# A helical minibinder on a Morganellaceae PH domain-containing protein

The surface covered by this 65-residue minibinder combines a cluster of basic side chains, a hydrophobic patch and the loops that border them. It belongs to a PH domain-containing protein from Morganellaceae. All structures and outcomes here are computed predictions, not measurements.

Target: MIDYKKCNKEQLKYEFERLAALSKYKPTFGVFDIFSKLPDLLNINEQPLCVNAGLVKSNVWLVVPTDLRLIFIHKKPGFLHKKIESSFISYENITSVDSSSGFTGGKIIISTAGMKYEINKLRKDSVSPLVSTILNRKHNTETQKKPDIESASQDDLLLKLEKLGELKEKGILTEEEFKEQKARLIS

Starting binder: NKKEEKLKEIEDLIYQKDIMEAQMISIAKNIASGIEGELEEAIKEMIKVINKYKKTVEKLKKALQ

The binder's first helix runs from the target's Arg123 and Lys124, across Thr28 and Leu55, to the loop containing Gly78. Its second helix rests against the target's Phe29. Each step makes mutations in the incumbent, the best binder so far, and is compared with it.

## 1. p.Gln16Asp + p.Glu38Gln

Binder Gln16, in the first helix, grazes target Thr28, while Glu38, in the second, brushes target Leu80 and Lys82. Predicted affinity is far higher, and this design becomes the incumbent.

Asp16 hydrogen-bonds to Thr28 and forms a salt bridge with target Arg123, and Gln38 packs against Leu80. A carboxylate suits this basic neighbourhood, though either mutation could contribute to the gain.

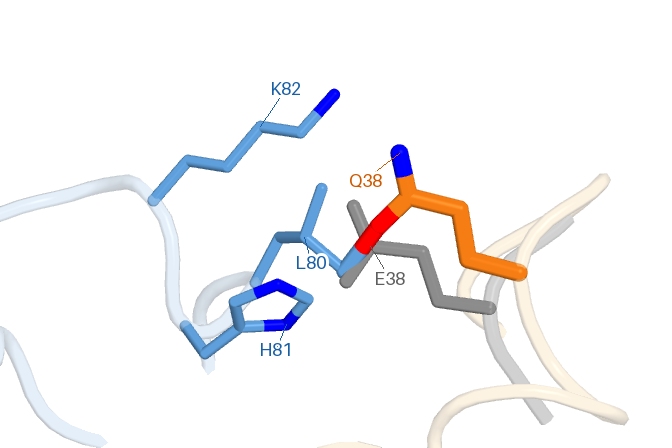
Binder p.Glu38Gln near target Leu80, His81 and Lys82, with the old side chain gray, the new one orange and target residues blue. Dashes in these pictures mark polar contacts in a single prediction; the text goes by what most predictions agree on, which may be fewer bonds.

## 2. p.Glu11Ile + p.Asp16Gly

In the incumbent, Glu11 lies against target Lys124 and pairs with its charge, while Asp16 engages target Thr28 and Arg123. The variant ranks far worse.

No reliable pose emerges, so its contacts cannot be read. Removing acids opposite a basic surface is a plausible cause, and glycine may also destabilize the helix.

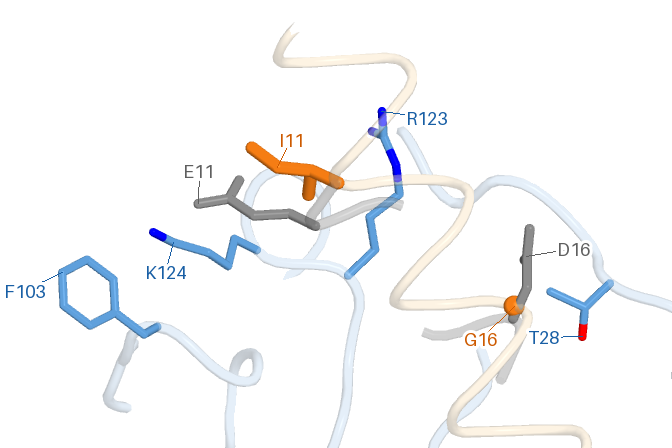
Binder p.Glu11Ile + p.Asp16Gly with target Thr28, Phe103, Arg123 and Lys124.

## 3. p.Asp12Glu + p.Ser33Gln

Binder Asp12 holds target Arg123 through a salt bridge and a backbone hydrogen bond. Ser33 hydrogen-bonds to the backbone of target Gly78. Predicted binding is much weaker.

Glu12 keeps the backbone bond, but its salt bridge moves to target Lys26, and Gln33 merely leans on Gly78. The longer acid may be poorly placed to pair with Arg123.

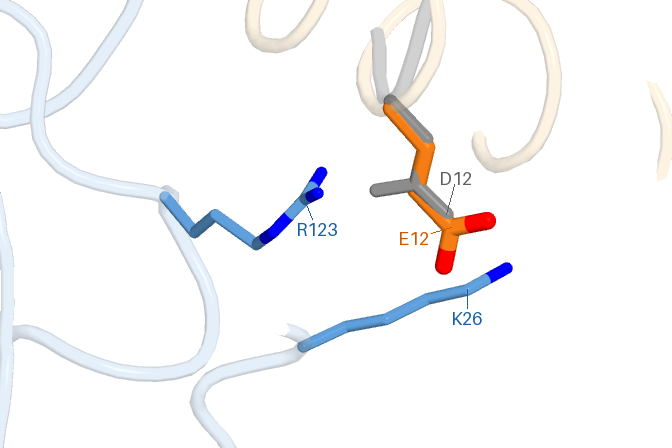
Binder p.Asp12Glu beside target Lys26 and Arg123.

## 4. p.Asn30Met + p.Gln38Arg

Binder Asn30 hydrogen-bonds to the backbone of target Phe79, and Gln38 rests on target Leu80. Predicted affinity is about the same, and the incumbent stays.

Met30 only skims target Gly78 and Phe79, while Arg38 finds no lasting partner. The original contacts with this loop therefore appear dispensable.

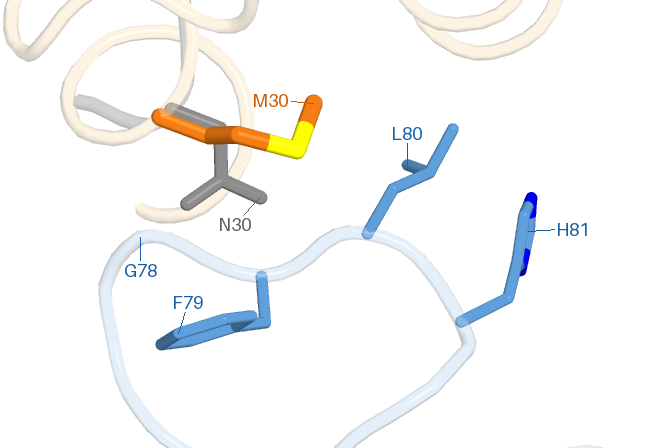
Binder p.Asn30Met at the target loop of Gly78, Phe79, Leu80 and His81.

## 5. p.Asp12Glu + p.Ile19Val

Binder Asp12 pairs with target Arg123, and Ile19, further along the helix, sits on target Thr28 and Leu55. This combination ranks far worse.

Glu12 again turns to target Lys26, and the smaller Val19 reaches Thr28 but not Leu55. Both designs with Glu12 fare badly, which casts suspicion on it and leaves the cost of valine uncertain.

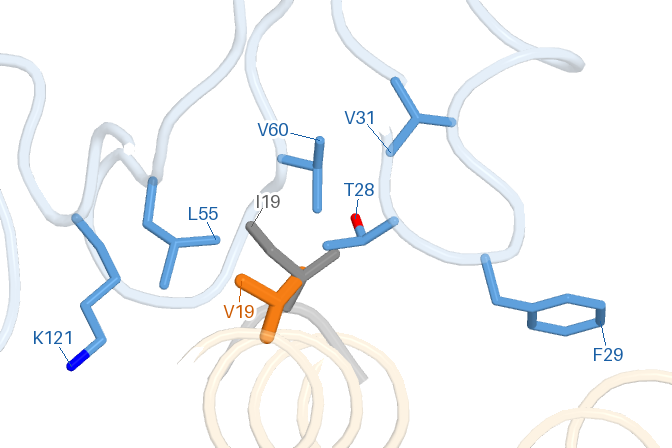
Binder p.Ile19Val among target Thr28, Phe29, Val31, Leu55, Val60 and Lys121.

## 6. p.Asp18Thr + p.Met20Leu

Binder Asp18 makes a salt bridge with Lys121 on a target strand, whereas Met20 has only glancing contact with target Thr28 and Phe29. Predicted affinity is far lower.

Thr18 touches Lys121 without offsetting its charge, and Leu20 packs against Phe29. Binder Tyr15 also loses its hydrogen bond to target Tyr25. The missing ion pair is a likely contributor, although the mutations are not separated.

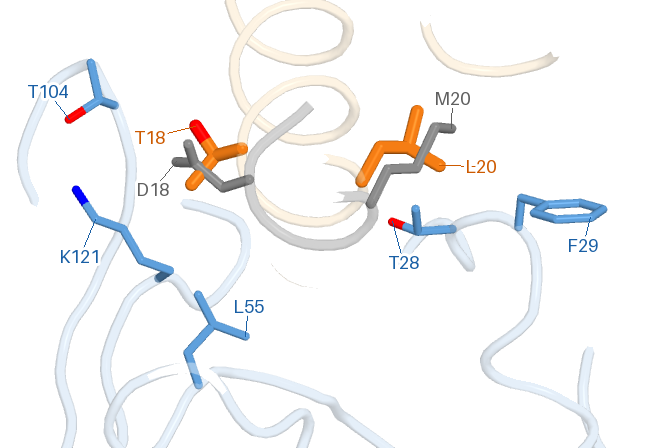
Binder p.Asp18Thr + p.Met20Leu with target Thr28, Phe29, Leu55, Thr104 and Lys121.

## 7. p.Glu41Gln + p.Val49His

On the binder's second helix, Glu41 packs against and hydrogen-bonds to target His81, and Val49 touches target Phe29. The pair gives weaker predicted binding.

Gln41 has no stable target contact, while His49 stays on Phe29. The cost may come from losing the acid, or from placing a more polar group against an aromatic ring.

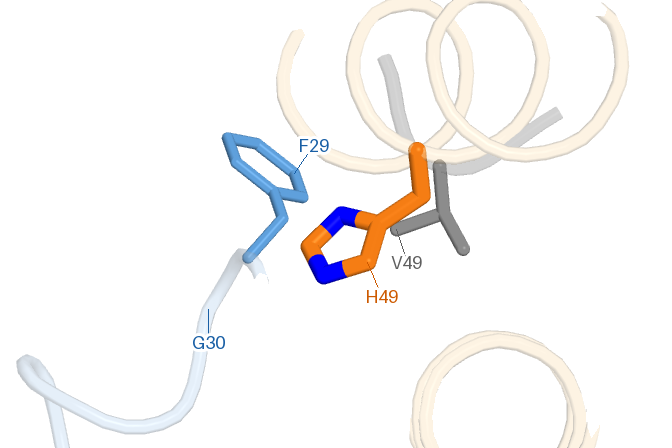
Binder p.Val49His next to target Phe29 and Gly30.

## 8. p.Asp16Glu + p.Lys29Leu

Binder Asp16 links target Thr28 and Arg123, while binder Lys29 scarcely reaches target Gly78. The design ranks far below the incumbent.

Glu16 pairs with target Lys26 instead of Arg123 and touches Thr28 without a hydrogen bond. Leu29 makes no persistent contact. As at position 12, an extra methylene seems to misplace an otherwise suitable charge.

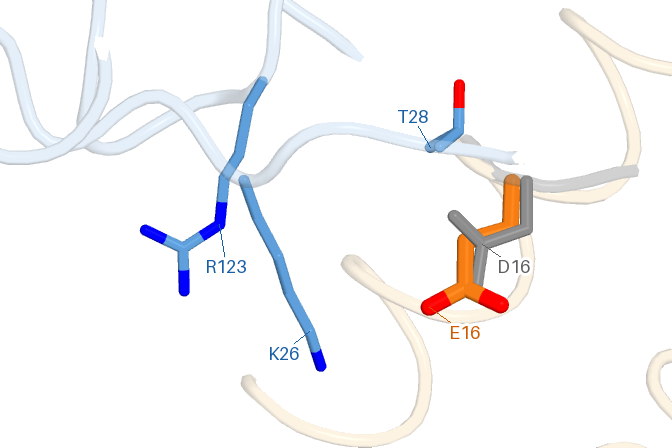
Binder p.Asp16Glu with target Lys26, Thr28 and Arg123.

## 9. p.Glu11Asp + p.Ser33Gln

Binder Glu11 is salt-bridged to target Lys124, and Ser33 bonds to the backbone of target Gly78. Predicted binding is essentially unchanged, so the incumbent is retained.

Asp11 preserves both the packing and the salt bridge, perhaps because lysine is flexible enough to meet either acid. Gln33 again rests on Gly78. Its tolerance here points to Glu12 as the main liability in step 3.

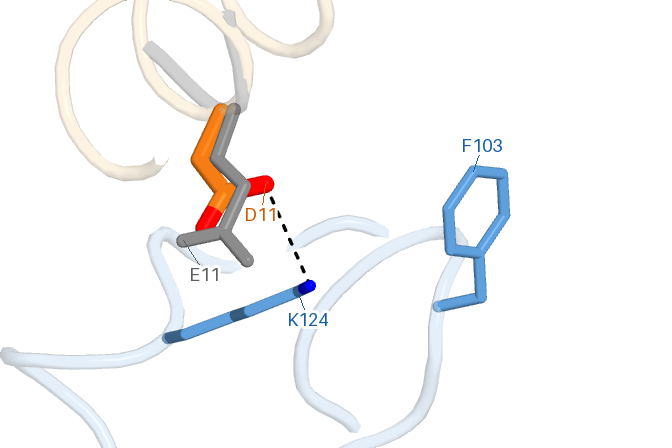
Binder p.Glu11Asp near target Phe103 and Lys124.

## 10. p.Asp18Glu + p.Ile35Glu

Binder Asp18 pairs with target Lys121, and Ile35, in the loop between the helices, lies on target Phe79 and Leu80. The variant ranks about level with the incumbent and does not replace it.

Glu18 keeps the salt bridge and adds packing against Lys121, while Glu35 has no steady contact. Together with step 6, this suggests that charge matters more than length at position 18.

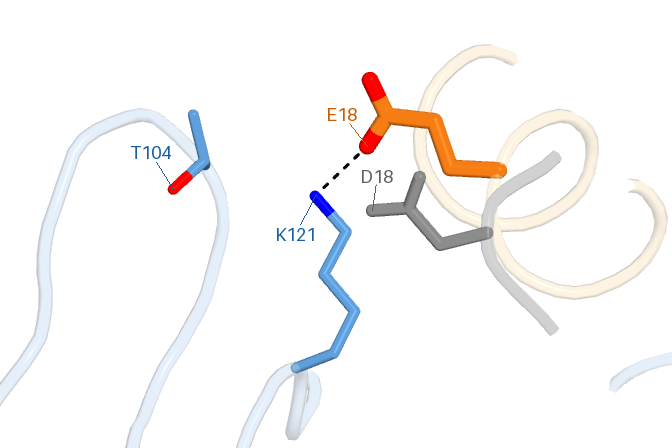
Binder p.Asp18Glu beside target Thr104 and Lys121.

## 11. p.Asp16Asn + p.Gln23Met

Binder Asp16 contacts target Thr28 and Arg123, and Gln23 hydrogen-bonds to the backbone of target Phe29. The result is a much lower predicted affinity.

Asn16 retains the Thr28 bond but cannot form a salt bridge. Met23 trades its hydrogen bond for packing on target Phe29, Gly30 and Val31. The added nonpolar contact apparently fails to repay the polar losses.

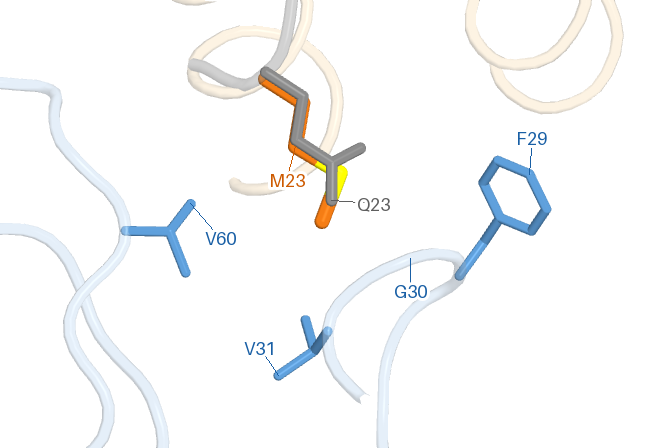
Binder p.Gln23Met with target Phe29, Gly30, Val31 and Val60.

## 12. p.Glu41Lys + p.Lys52Arg

In the binder's second helix, Glu41 engages target His81 and Lys52 lies along target Phe29. This design ranks worse.

Arg52 maintains the Phe29 contact, but Lys41 has no regular partner. Both replacements of Glu41 accompany a decline, so an acid may be preferred near this lysine-rich target loop, though neither is tested alone.

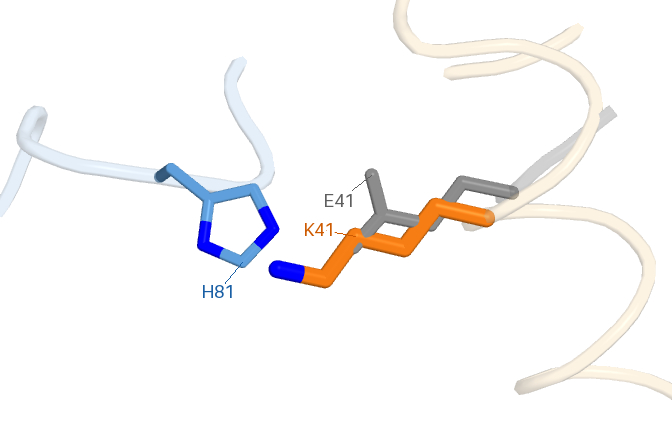
Binder p.Glu41Lys near target His81.

## 13. p.Ala22Met + p.Lys52Ser

The small binder Ala22 sits against target Leu55, and Lys52 against target Phe29. Predicted binding becomes far weaker.

Met22 reaches Leu55 and target Ser58, and Ser52 still touches Phe29. Elsewhere, binder Glu11 loses its packing on target Lys124 and Asp12 its backbone bond to target Arg123. Methionine may crowd the helix, but the same losses are tolerated in step 10, so the contacts leave the decline unexplained.

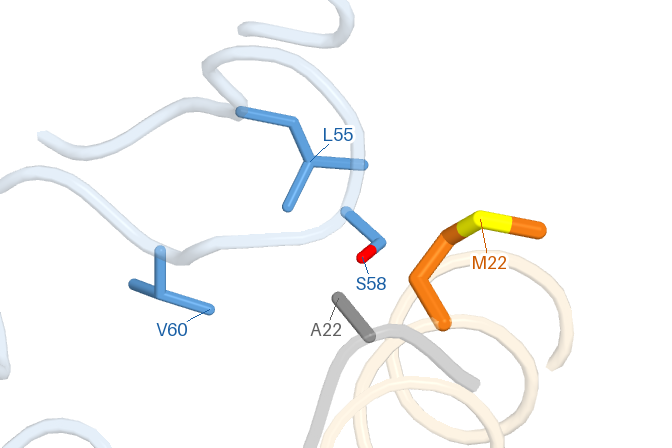
Binder p.Ala22Met against target Leu55, Ser58 and Val60.

## 14. p.Asp12Thr + p.Val49Ile

Binder Asp12 is paired with target Arg123, and Val49 rests on target Phe29. Predicted affinity falls far below the incumbent's.

Ile49 keeps the Phe29 contact. Thr12 packs against and hydrogen-bonds to Arg123, but carries no charge. Every replacement tried at position 12 gives up the Arg123 salt bridge, which is probably what they pay for.

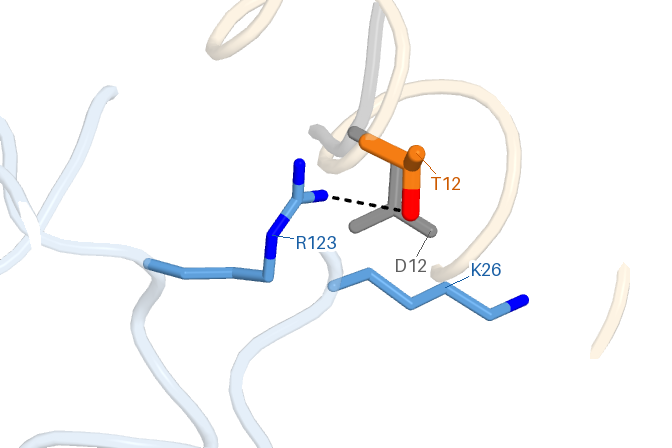
Binder p.Asp12Thr with target Lys26 and Arg123.

## 15. p.Ser33Thr + p.Gln38Lys

Binder Ser33 bonds to the backbone of target Gly78, and Gln38 contacts target Leu80. The outcome is weaker predicted binding.

Thr33 touches Gly78 without the bond, Lys38 hardly meets Leu80, and binder Tyr15 loses contacts with target Tyr25 and Thr28. Since Gln33 and Arg38 are tolerated earlier, neither the lost bond nor the positive charge readily explains the result.

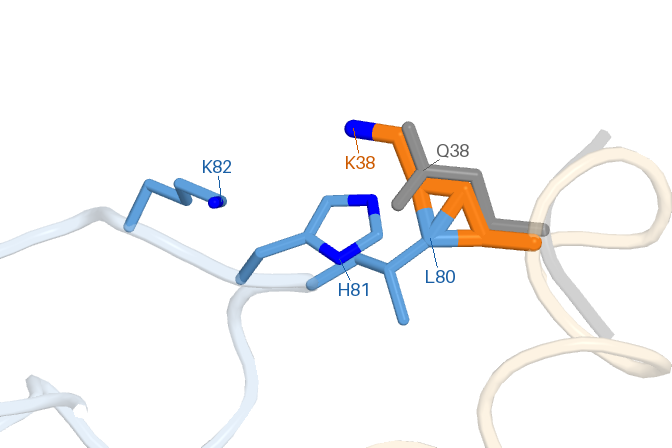
Binder p.Gln38Lys near target Leu80, His81 and Lys82.

## 16. p.Asn30Val + p.Lys52Gln

Binder Asn30 hydrogen-bonds to the backbone of target Phe79, while Lys52 packs on target Phe29. Predicted affinity is higher, and this design becomes the incumbent.

Val30 nestles against target Gly78, Phe79 and Leu80, and Gln52 stays on Phe29. Binder Gln38 now bonds to the backbone of Gly78 and Leu80, although Glu41 leaves target His81. Compact valine may seat this loop better than methionine does, and removing a lysine may help against a basic target. Their shares cannot be separated.

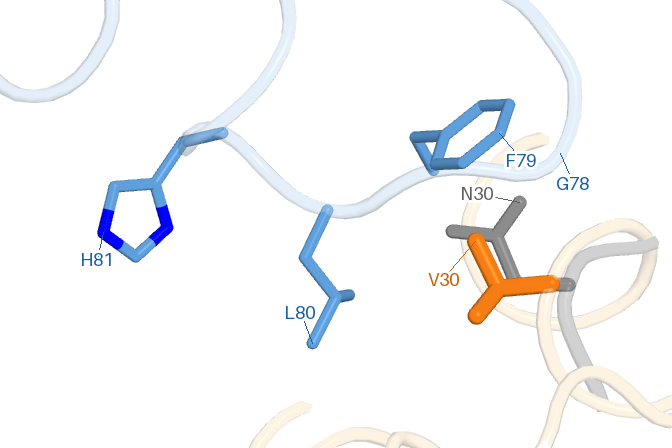
Binder p.Asn30Val against target Gly78, Phe79, Leu80 and His81.

## The final design and what the target favors

The best design is that of step 16, carrying p.Gln16Asp + p.Asn30Val + p.Glu38Gln + p.Lys52Gln. It ranks far better than the starting binder, and its interface is modelled with confidence.

Final binder: NKKEEKLKEIEDLIYDKDIMEAQMISIAKVIASGIEGQLEEAIKEMIKVINQYKKTVEKLKKALQ

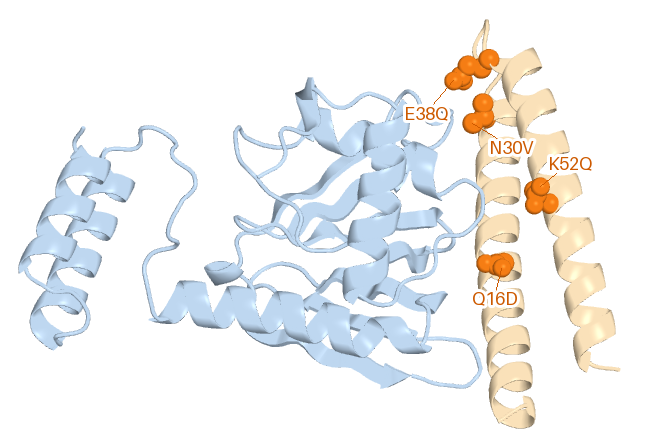
The final complex, with the target pale blue, the binder pale orange and side chains that differ from the start as orange spheres.

The predictions favor an acidic first helix facing the target's basic cluster. Binder positions 12 and 16, which share target Arg123, appear to need aspartate specifically. Positions 11 and 18, facing target Lys124 and Lys121, accept either acid.

Beside these charges, binder Tyr15, never itself mutated, packs among target Tyr25, Thr28 and Lys121 to Arg123. Binder Ile19 and the small Ala22 cover target Leu55, and Gln23 supplies an amide to the backbone of target Phe29, whose side chain meets binder Val49 and Gln52. At the target loop from Gly78 to Leu80, the favored design offers a compact hydrophobic residue at binder position 30 and a neutral amide at 38.

Because every step pairs mutations, these preferences remain inferences. The predictions argue against lengthening the aspartates at 12 and 16, removing the charge at 11, 12, 16, 18 or 41, and adding bulk at 22 or 23 simply to gain contact.